User: The surface covered by this nanobody, on a DUF1934 domain-containing protein from Eubacteriales, spans several strands and their adjoining loops.

Target sequence: MDERVFVSIKGLHFASGVQDSDSDGSEDEEVIETVNTGRYKRSGENEYIKYSDMIDGEDKPCSNLIKITTDGTVEITKKGYVTTHFSFVPGERTTTYYETPYGGIYLGINSKNIVIERSDERIYAGIEYTLELNHEIISESSVEIEISSKKNFKLEN

Starting nanobody: QVQLVQSGGGLVQAGGSLRLSCAASVRNLAIYEMGWYRQAPGKQRELVADINLLGNTKYADSGKGRFTISRDNAKNTVYLQMNRLKPEDTAVYYCHARGIGLFDIEAWGQGTQVTVSS

A model of the two together, with the target as the first chain:
């Protein structure tokens, strides 16, 4: 894996228990995808990906860190106006304090399935999880993270 | 892509009431913080009311006690009930949504004119 990488993140949120009877849901899917450049680093048995984006509704770039551990834990730290930490731990519930301009909330995250795949030039993490508010599931969610080597950048240095 | 479609504006006499509606083209409104903003000619857009995921509300002083924001997540709709309207409430009103989570999603409605005659 090269130090310079592309970071692709694709996410989706569904209401808990929603059925097809409420119109054609496939056309209404809120698939969110971002692609950024970033830096990859391995330290011990942990893998770290840093990247910045400007598409968070803030005046400044949001600095982000993805940490992947060998036990299959994926942690995402977003550093913007406030710092938010997401932790996806296989088979466990974690809690995130999510601050907004209108106040903070505590989100429960239950990671139902985490799949991590590696090759020489690619890392893939697929996460199926639920979001909880006041101990009620408010979303059935997924995220796909793909990290790929930016080989052309390295060759032109 | 999130779309917000507003309805319920119009012309009303001072002291009257209006209810604004905002229907969101989303699978799950529960992950959105919703709000109402307004913009009078020559002024900056300002917050009127906000409602978070827990149903907690915040109101600008100009509408406090007269305006009520509410949400119906089953219908993907947010409302602004405006009572005892004054001429200074005349503005274009905008619905606003901000999604929470790993991605920040922000969307604005098309705007609806509210005109309060004396």
């Amino acid at each position: 894996m090269d130090e310079r990488v592309f970071v692709s993140i694709k996410g989706l949120h569904f209401a808990s228990g929603v059925q097809d009877s409420d119109s054609d849901g496939s056309e209404d899917e809120e698939v969110i995808e971002t692609v950024n450049t970033g830096r990859y680093k391995r330290s011990g048995e942990n893998e770290y990906i840093k990247y910045s984006d400007m598409i968070d509704g803030e005046d400044k770039p949001c600095s982000n860190l993805i940490k992947i551990t060998t036990d299959g834990t994926v942690e995402i730290t977003k550093k913007g106006y406030v710092t938010t930490h997401f932790s996806f731990v296989p088979g466990e519930r974690t809690t995130t304090y999510y601050e907004t301009p209108y106040g903070g909330i505590y989100l429960g995250i239950n990671s139902k399935n985490i799949v991590i795949e590696r090759s020489d030039e690619r890392i893939y993490a697929g996460i199926e999880y639920t979001l909880e508010l006041n101990h009620e599931i408010i979303s059935e969610s997924s995220v796909e993270i793909e990290i790929s080597s930016k080989k052309n950048f390295k060759l032109e240095n | 892509q999130v779309q917000l479609v507003q309805s319920g504006g119009g012309l009303v006499q001072a002291g009257g009431s209006l209810r604004l509606s905002c229907a969101a083209s989303v699978r799950n409104l529960a992950i959105y913080e919703m709000g109402w903003y307004r913009q009078a000619p020559g002024k900056q857009r300002e917050l009127v009311a906000d409602i978070n995921l827990l149903g907690n509300t915040k109101y600008a002083d100009s509408g406090k006690g007269r305006f009520t924001i509410s949400r119906d997540n089953a219908k993907n709709t947010v409302y602004l009930q405006m009572n005892r309207l004054k001429p200074e409430d005349t503005a274009v009103y905008y619905c606003h949504a901000r999604g929470i989570g790993l991605f920040d999603i922000e969307a604005w409605g098309q705007g609806t004119q509210v005109t309060v005659s004396s």

What is that surface like?

Reply: The strands offer mostly aliphatic and aromatic side chains, and a neighboring loop is rich in acidic ones. Structures and outcomes here are all computed, so each verdict reflects a modelled interface and not an experiment. Numbering is sequential along each chain, not an antibody scheme.

User: The first trial changes the binder's CDR3, Gly99 to Asp and Leu102 to Tyr. What happens?

Reply: Predicted affinity falls sharply, and no reliable pose emerges. Leu102 originally nestles among target Ile76, Phe86, Phe88 and Val143, while Gly99 grazes target Tyr98. Tyrosine may be too large or polar, or the loop may need glycine's flexibility; the pair cannot be separated.

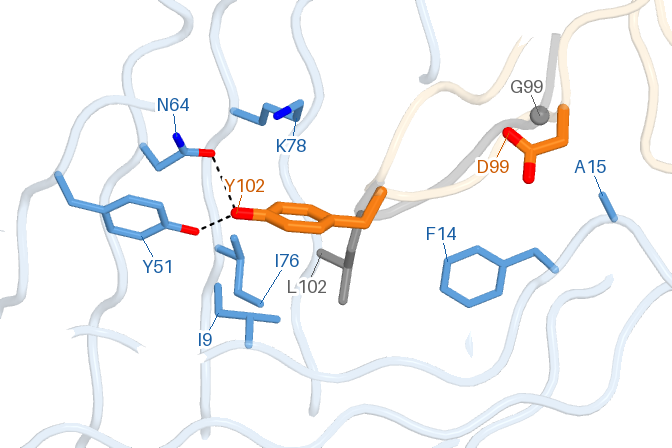
Gly99 to Asp and Leu102 to Tyr, with old side chains gray, new ones orange, and target residues including Tyr51, Ile76 and Lys78 blue. Throughout, dashed lines are the polar contacts of just the one model drawn; only those that persist from model to model count as bonds in the text.

User: And Ile100 to Met with Ile105 to Val, also in CDR3?

Reply: Predicted binding hardly moves. Methionine keeps target Tyr98 but loses Leu107, and valine still touches target Ile32. The starting sequence remains the working design.

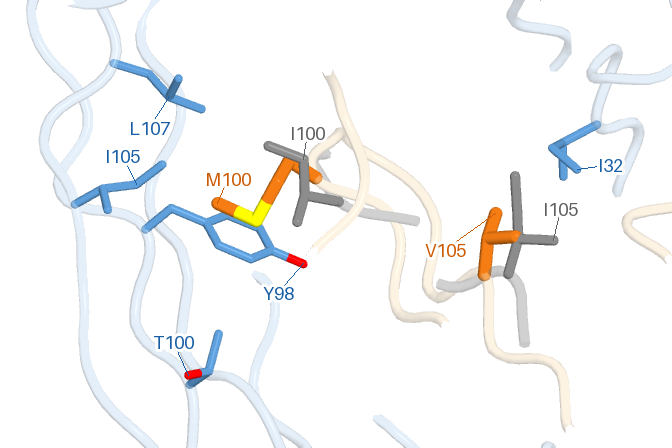
Ile100 to Met and Ile105 to Val, with target Ile32, Tyr98 and Leu107.

User: What about Asp104 to Lys in that loop?

Reply: The model finds binding about equally likely. Lysine rests against target Ile55, which aspartate only brushes, but reversing the charge brings no advantage and is not kept.

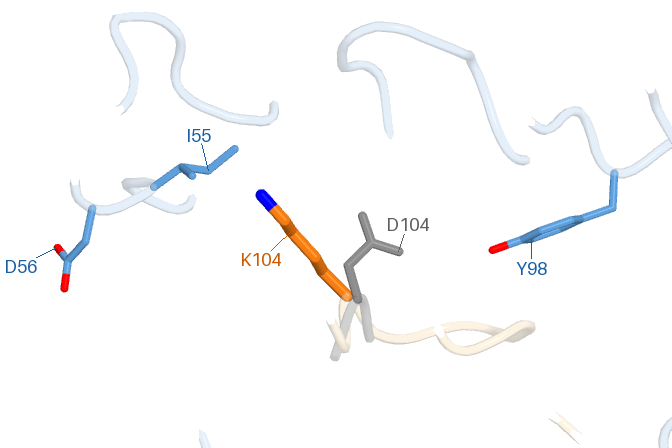
Asp104 to Lys, with target Ile55 and Asp56.

User: Arg98 to Leu with Asp104 to Pro, both in CDR3?

Reply: This pair is predicted to boost binding greatly, and it enters the working design. Arg98 has no stable contact, whereas leucine meets target Tyr81 and Thr100. Proline lies against target Ile55, Lys78 and Val82. Binder Lys58 and His96 also gain hydrogen bonds to target Tyr102. Nonpolar packing and a stiffer loop could both help, though this trial cannot divide the credit.

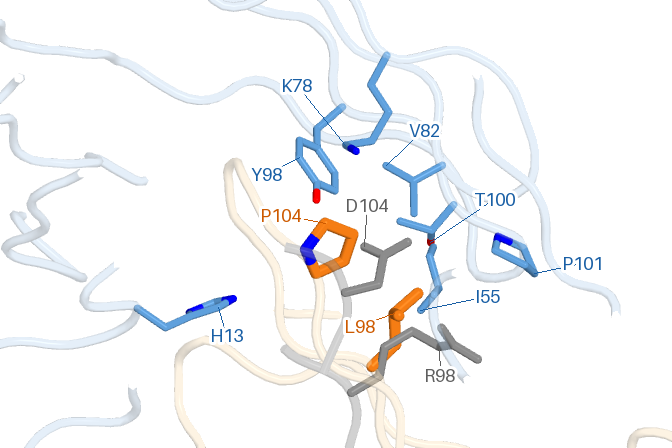
Arg98 to Leu and Asp104 to Pro, with target Ile55, Lys78, Val82 and Thr100.

User: Then Pro104 to Asp with Ile105 to Leu?

Reply: That design is far less likely to bind, by the model, and is dropped. Aspartate only skims target Ile55 and Lys78, and leucine keeps target Ile32 but loses His13. Both new hydrogen bonds to target Tyr102 vanish, suggesting that the binder sits differently.

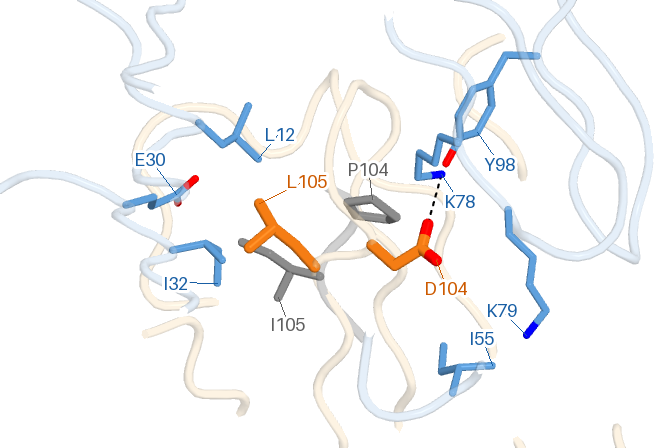
Pro104 to Asp and Ile105 to Leu, with target Ile32, Ile55 and Lys78.

User: How does Phe103 to Leu, in CDR3, fare?

Reply: Predicted affinity holds about steady. Leucine retains target Ile9 and Ile32, giving up Val143 and a backbone hydrogen bond to His13. The ring seems dispensable, but phenylalanine stays.

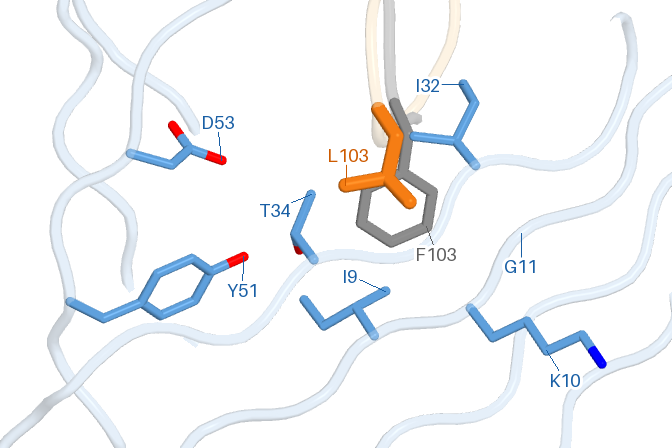
Phe103 to Leu, with target Ile9, Gly11 and Ile32.

User: In CDR1, Glu33 to Gly?

Reply: Little changes in predicted binding, so it is not adopted. Glutamate hydrogen bonds to target Thr100 and leans on Tyr102, while glycine scarcely reaches the latter. Those glutamate contacts apparently add little overall.

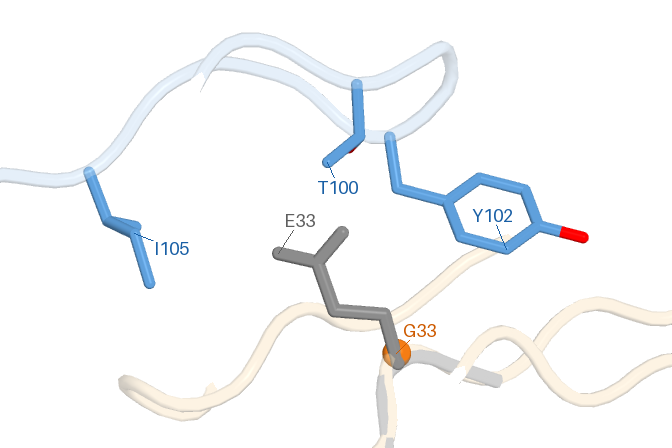
Glu33 to Gly, with target Thr100 and Tyr102.

User: And Glu33 to Trp?

Reply: Predicted affinity rises, and Trp33 joins the working design. The hydrogen bond to target Thr100 goes, but the indole spreads across target Tyr102, Gly103, Gly104 and Ile105. Glycines leave the backbone exposed, which plausibly suits a broad, flat ring. The gain comes even though binder Tyr37 and Asp50 lose touch with target Tyr102.

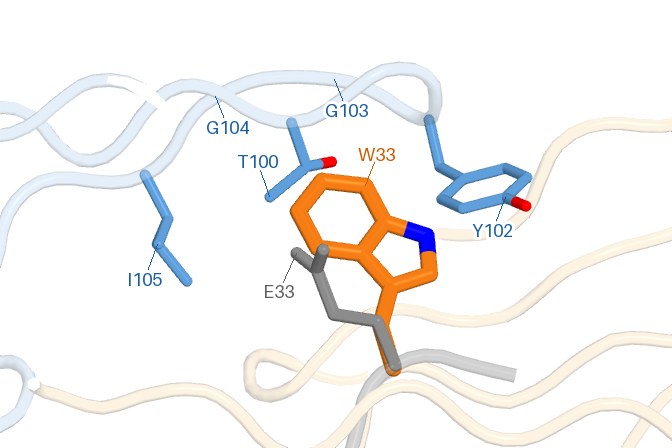
Glu33 to Trp, with target Tyr102, Gly103, Gly104 and Ile105.

User: Ile100 to Leu, back in CDR3?

Reply: Binding is about as likely as before, by the model. Leucine keeps target Tyr98 and adds Thr100 without evident benefit, so isoleucine remains.

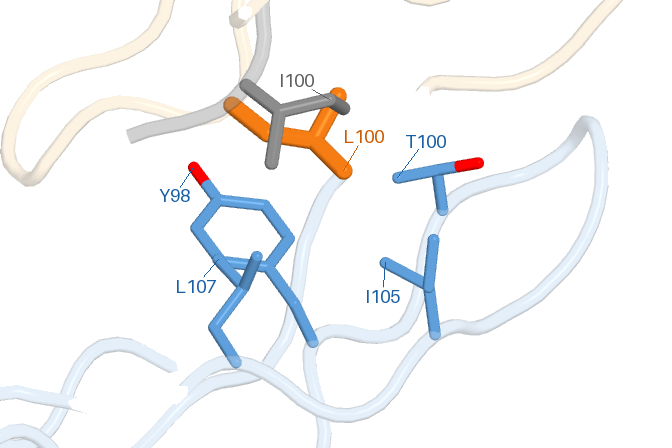
Ile100 to Leu, with target Tyr98 and Thr100.

User: What does Leu98 to Phe do?

Reply: It leaves predicted affinity essentially level and is set aside. The ring adds target Tyr81 and Val82 to leucine's contacts with Thr100 and Tyr102. Binder Arg27 and Lys58 lose hydrogen bonds, perhaps offsetting the extra packing.

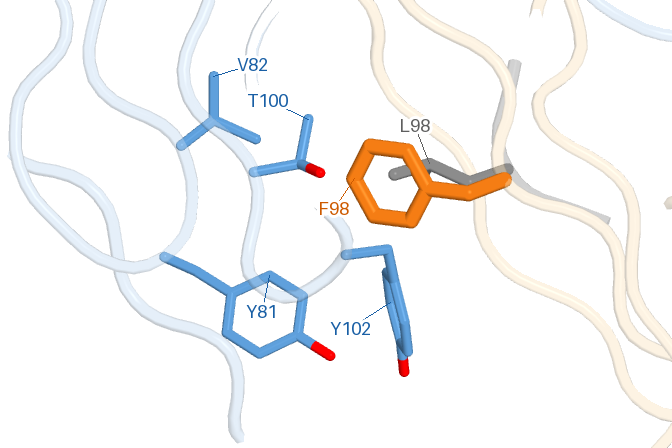
Leu98 to Phe, with target Tyr81, Val82, Thr100 and Tyr102.

User: And Pro104 to Asp by itself?

Reply: This replacement is predicted to diminish binding, so proline stays. Aspartate keeps target Ile55 and forms a salt bridge with Lys78, but loses Val82 and sits near the like-charged Asp53. Since lysine earlier does no better than aspartate, charge alone seems an incomplete explanation; proline's rigid, nonpolar ring probably matters.

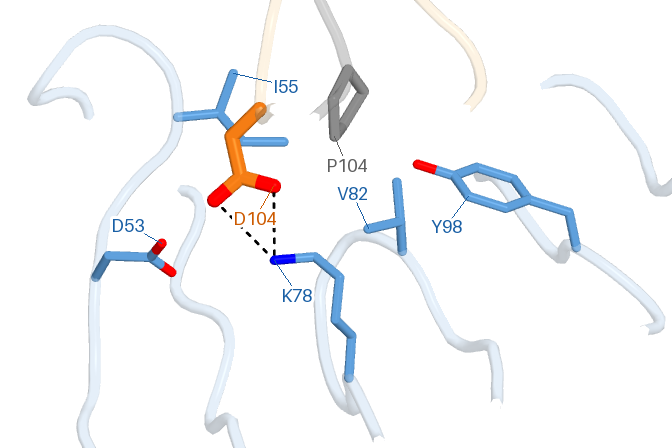
Pro104 to Asp, with target Asp53, Ile55, Lys78 and Val82.

User: Arg27 to Leu, in CDR1?

Reply: The prediction shows no real change. Arginine touches target Phe14 and forms a salt bridge with Glu27. Leucine loses both, lying along target Asp28, Glu29 and Glu30 and keeping the backbone hydrogen bond to Glu30. It is not carried forward.

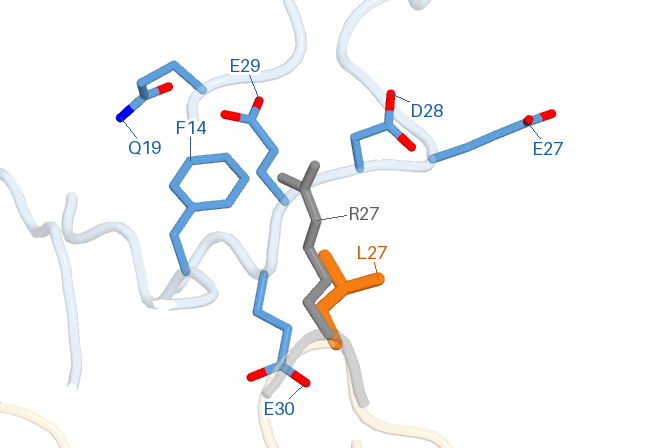
Arg27 to Leu, with target Phe14 and Glu27 through Glu30.

User: What of Ile100 to Tyr with Ile105 to Lys?

Reply: The model makes this design less likely to bind, and both isoleucines stay. Tyrosine reaches beyond target Tyr98 to His13, Leu131, Ile138 and Ser139, while lysine keeps target Glu30 and Ile32 and adds a salt bridge to Asp56. However, binder Arg27 and Asn28 lose contacts. The longer side chains may displace CDR1, but neither can be blamed individually.

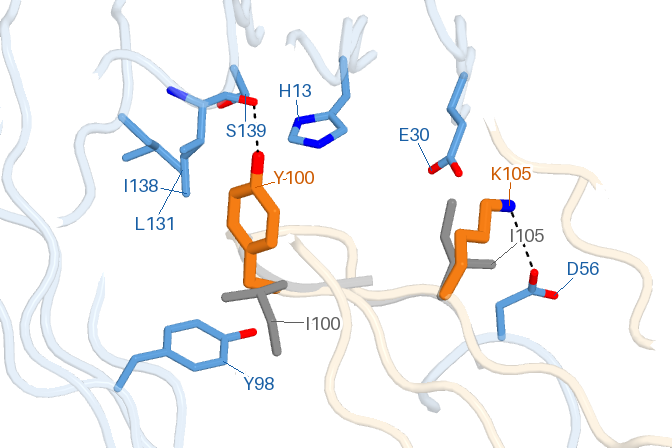
Ile100 to Tyr and Ile105 to Lys, with target His13, Asp56, Tyr98 and Ile138.

User: Leu102 to Ile?

Reply: Predicted binding is much the same. Both isomers touch target Ile76, Phe86, Phe88 and Val143, so this hydrophobic pocket appears to accept either shape. Leucine is retained.

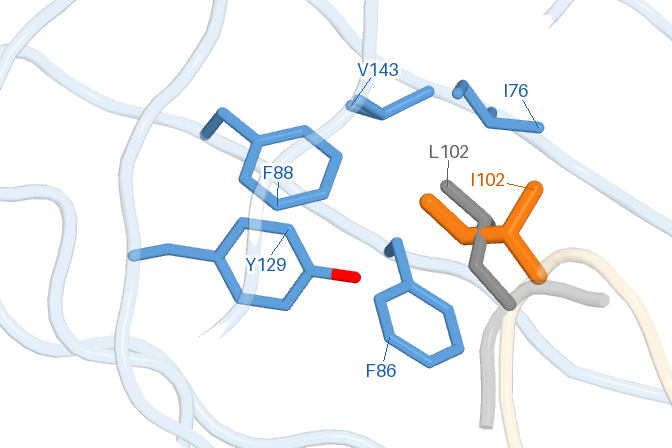
Leu102 to Ile, with target Ile76, Phe86, Phe88 and Val143.

User: And Arg27 to Gln?

Reply: There is no clear shift in predicted affinity, and arginine stays. Glutamine lies along target Asp28, Glu29 and Glu30 without arginine's salt bridge or backbone hydrogen bond. Neither seems essential, perhaps because water competes for such bonds.

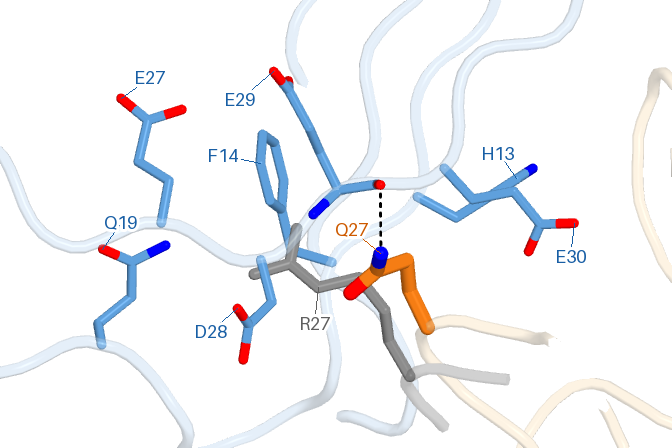
Arg27 to Gln, with target Glu27 through Glu30.

User: Next door in CDR1, Val26 to Asn?

Reply: By the model, the chance of binding barely changes. Valine only grazes target Glu30, and asparagine only grazes Glu27 and Asp28, so the position looks peripheral. Valine remains.

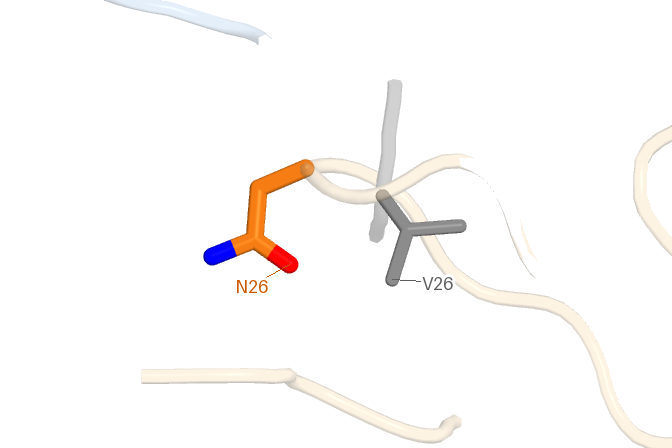
Val26 to Asn, with the old binder laid onto the new pose and no target residue near enough to draw.

User: How about Leu98 to Tyr with Pro104 to Val?

Reply: Predicted affinity falls, so neither is kept. Tyrosine retains target Thr100 and Tyr102, valine retains Ile55 and Val82, and both add Tyr81. These contacts do not explain the decline. Losing proline's rigidity or introducing a hydroxyl might.

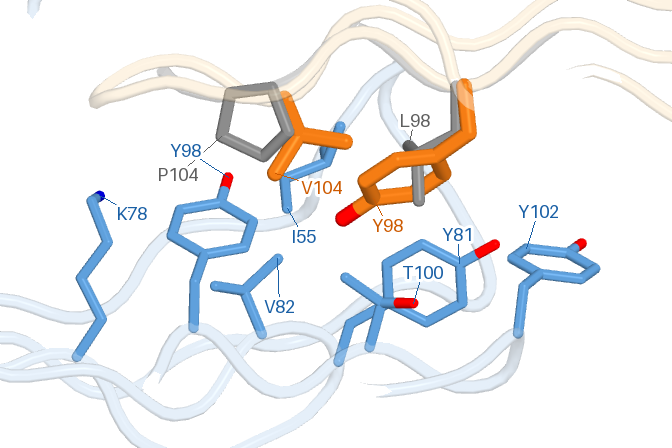
Leu98 to Tyr and Pro104 to Val, with target Ile55, Tyr81, Val82 and Tyr102.

User: His96 to Leu, at the base of CDR3?

Reply: Modelled binding stays roughly even, and histidine is kept. Leucine still presses against target Tyr102 but cannot make histidine's hydrogen bond, suggesting that packing can suffice here.

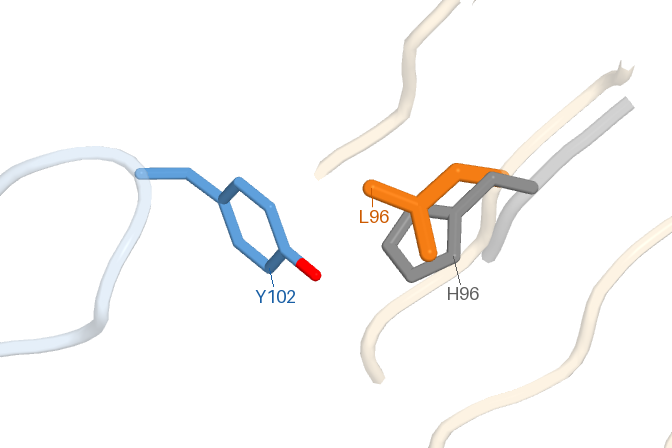
His96 to Leu, with target Tyr102.

User: Which design comes out best overall?

Reply: The one carrying Glu33 to Trp, Arg98 to Leu and Asp104 to Pro. It is far more likely to bind than the start, by the model, and its predicted interface is confident.

Final nanobody: QVQLVQSGGGLVQAGGSLRLSCAASVRNLAIYWMGWYRQAPGKQRELVADINLLGNTKYADSGKGRFTISRDNAKNTVYLQMNRLKPEDTAVYYCHALGIGLFPIEAWGQGTQVTVSS

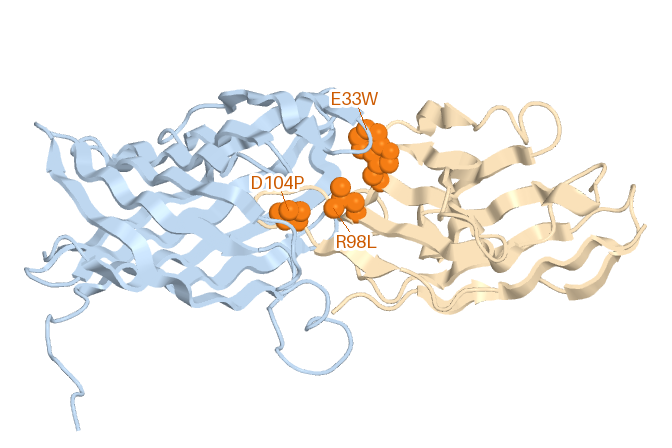
The whole final complex, target pale blue and binder pale orange, with side chains that differ from the start as orange spheres.

User: So what does this target want from a binder?

Reply: The predictions favor a largely nonpolar CDR3. At binder position 102, leucine or isoleucine suits the pocket of target Ile76, Phe86, Phe88 and Val143. At 103, phenylalanine or leucine covers target Ile9 and Ile32. Proline is favored at 104, against target Ile55 and Val82, with medium-sized nonpolar side chains at 100 and 105.

Around target Tyr102, the predictions favor tryptophan at binder position 33 and leucine or phenylalanine at 98. Binder positions 26 and 27, by the acidic loop, tolerate the replacements tried.

They disfavor aspartate in place of Pro104, and the binder pairs Asp99 with Tyr102, Tyr100 with Lys105, and Tyr98 with Val104. An added salt bridge or wider contact does not by itself raise predicted affinity.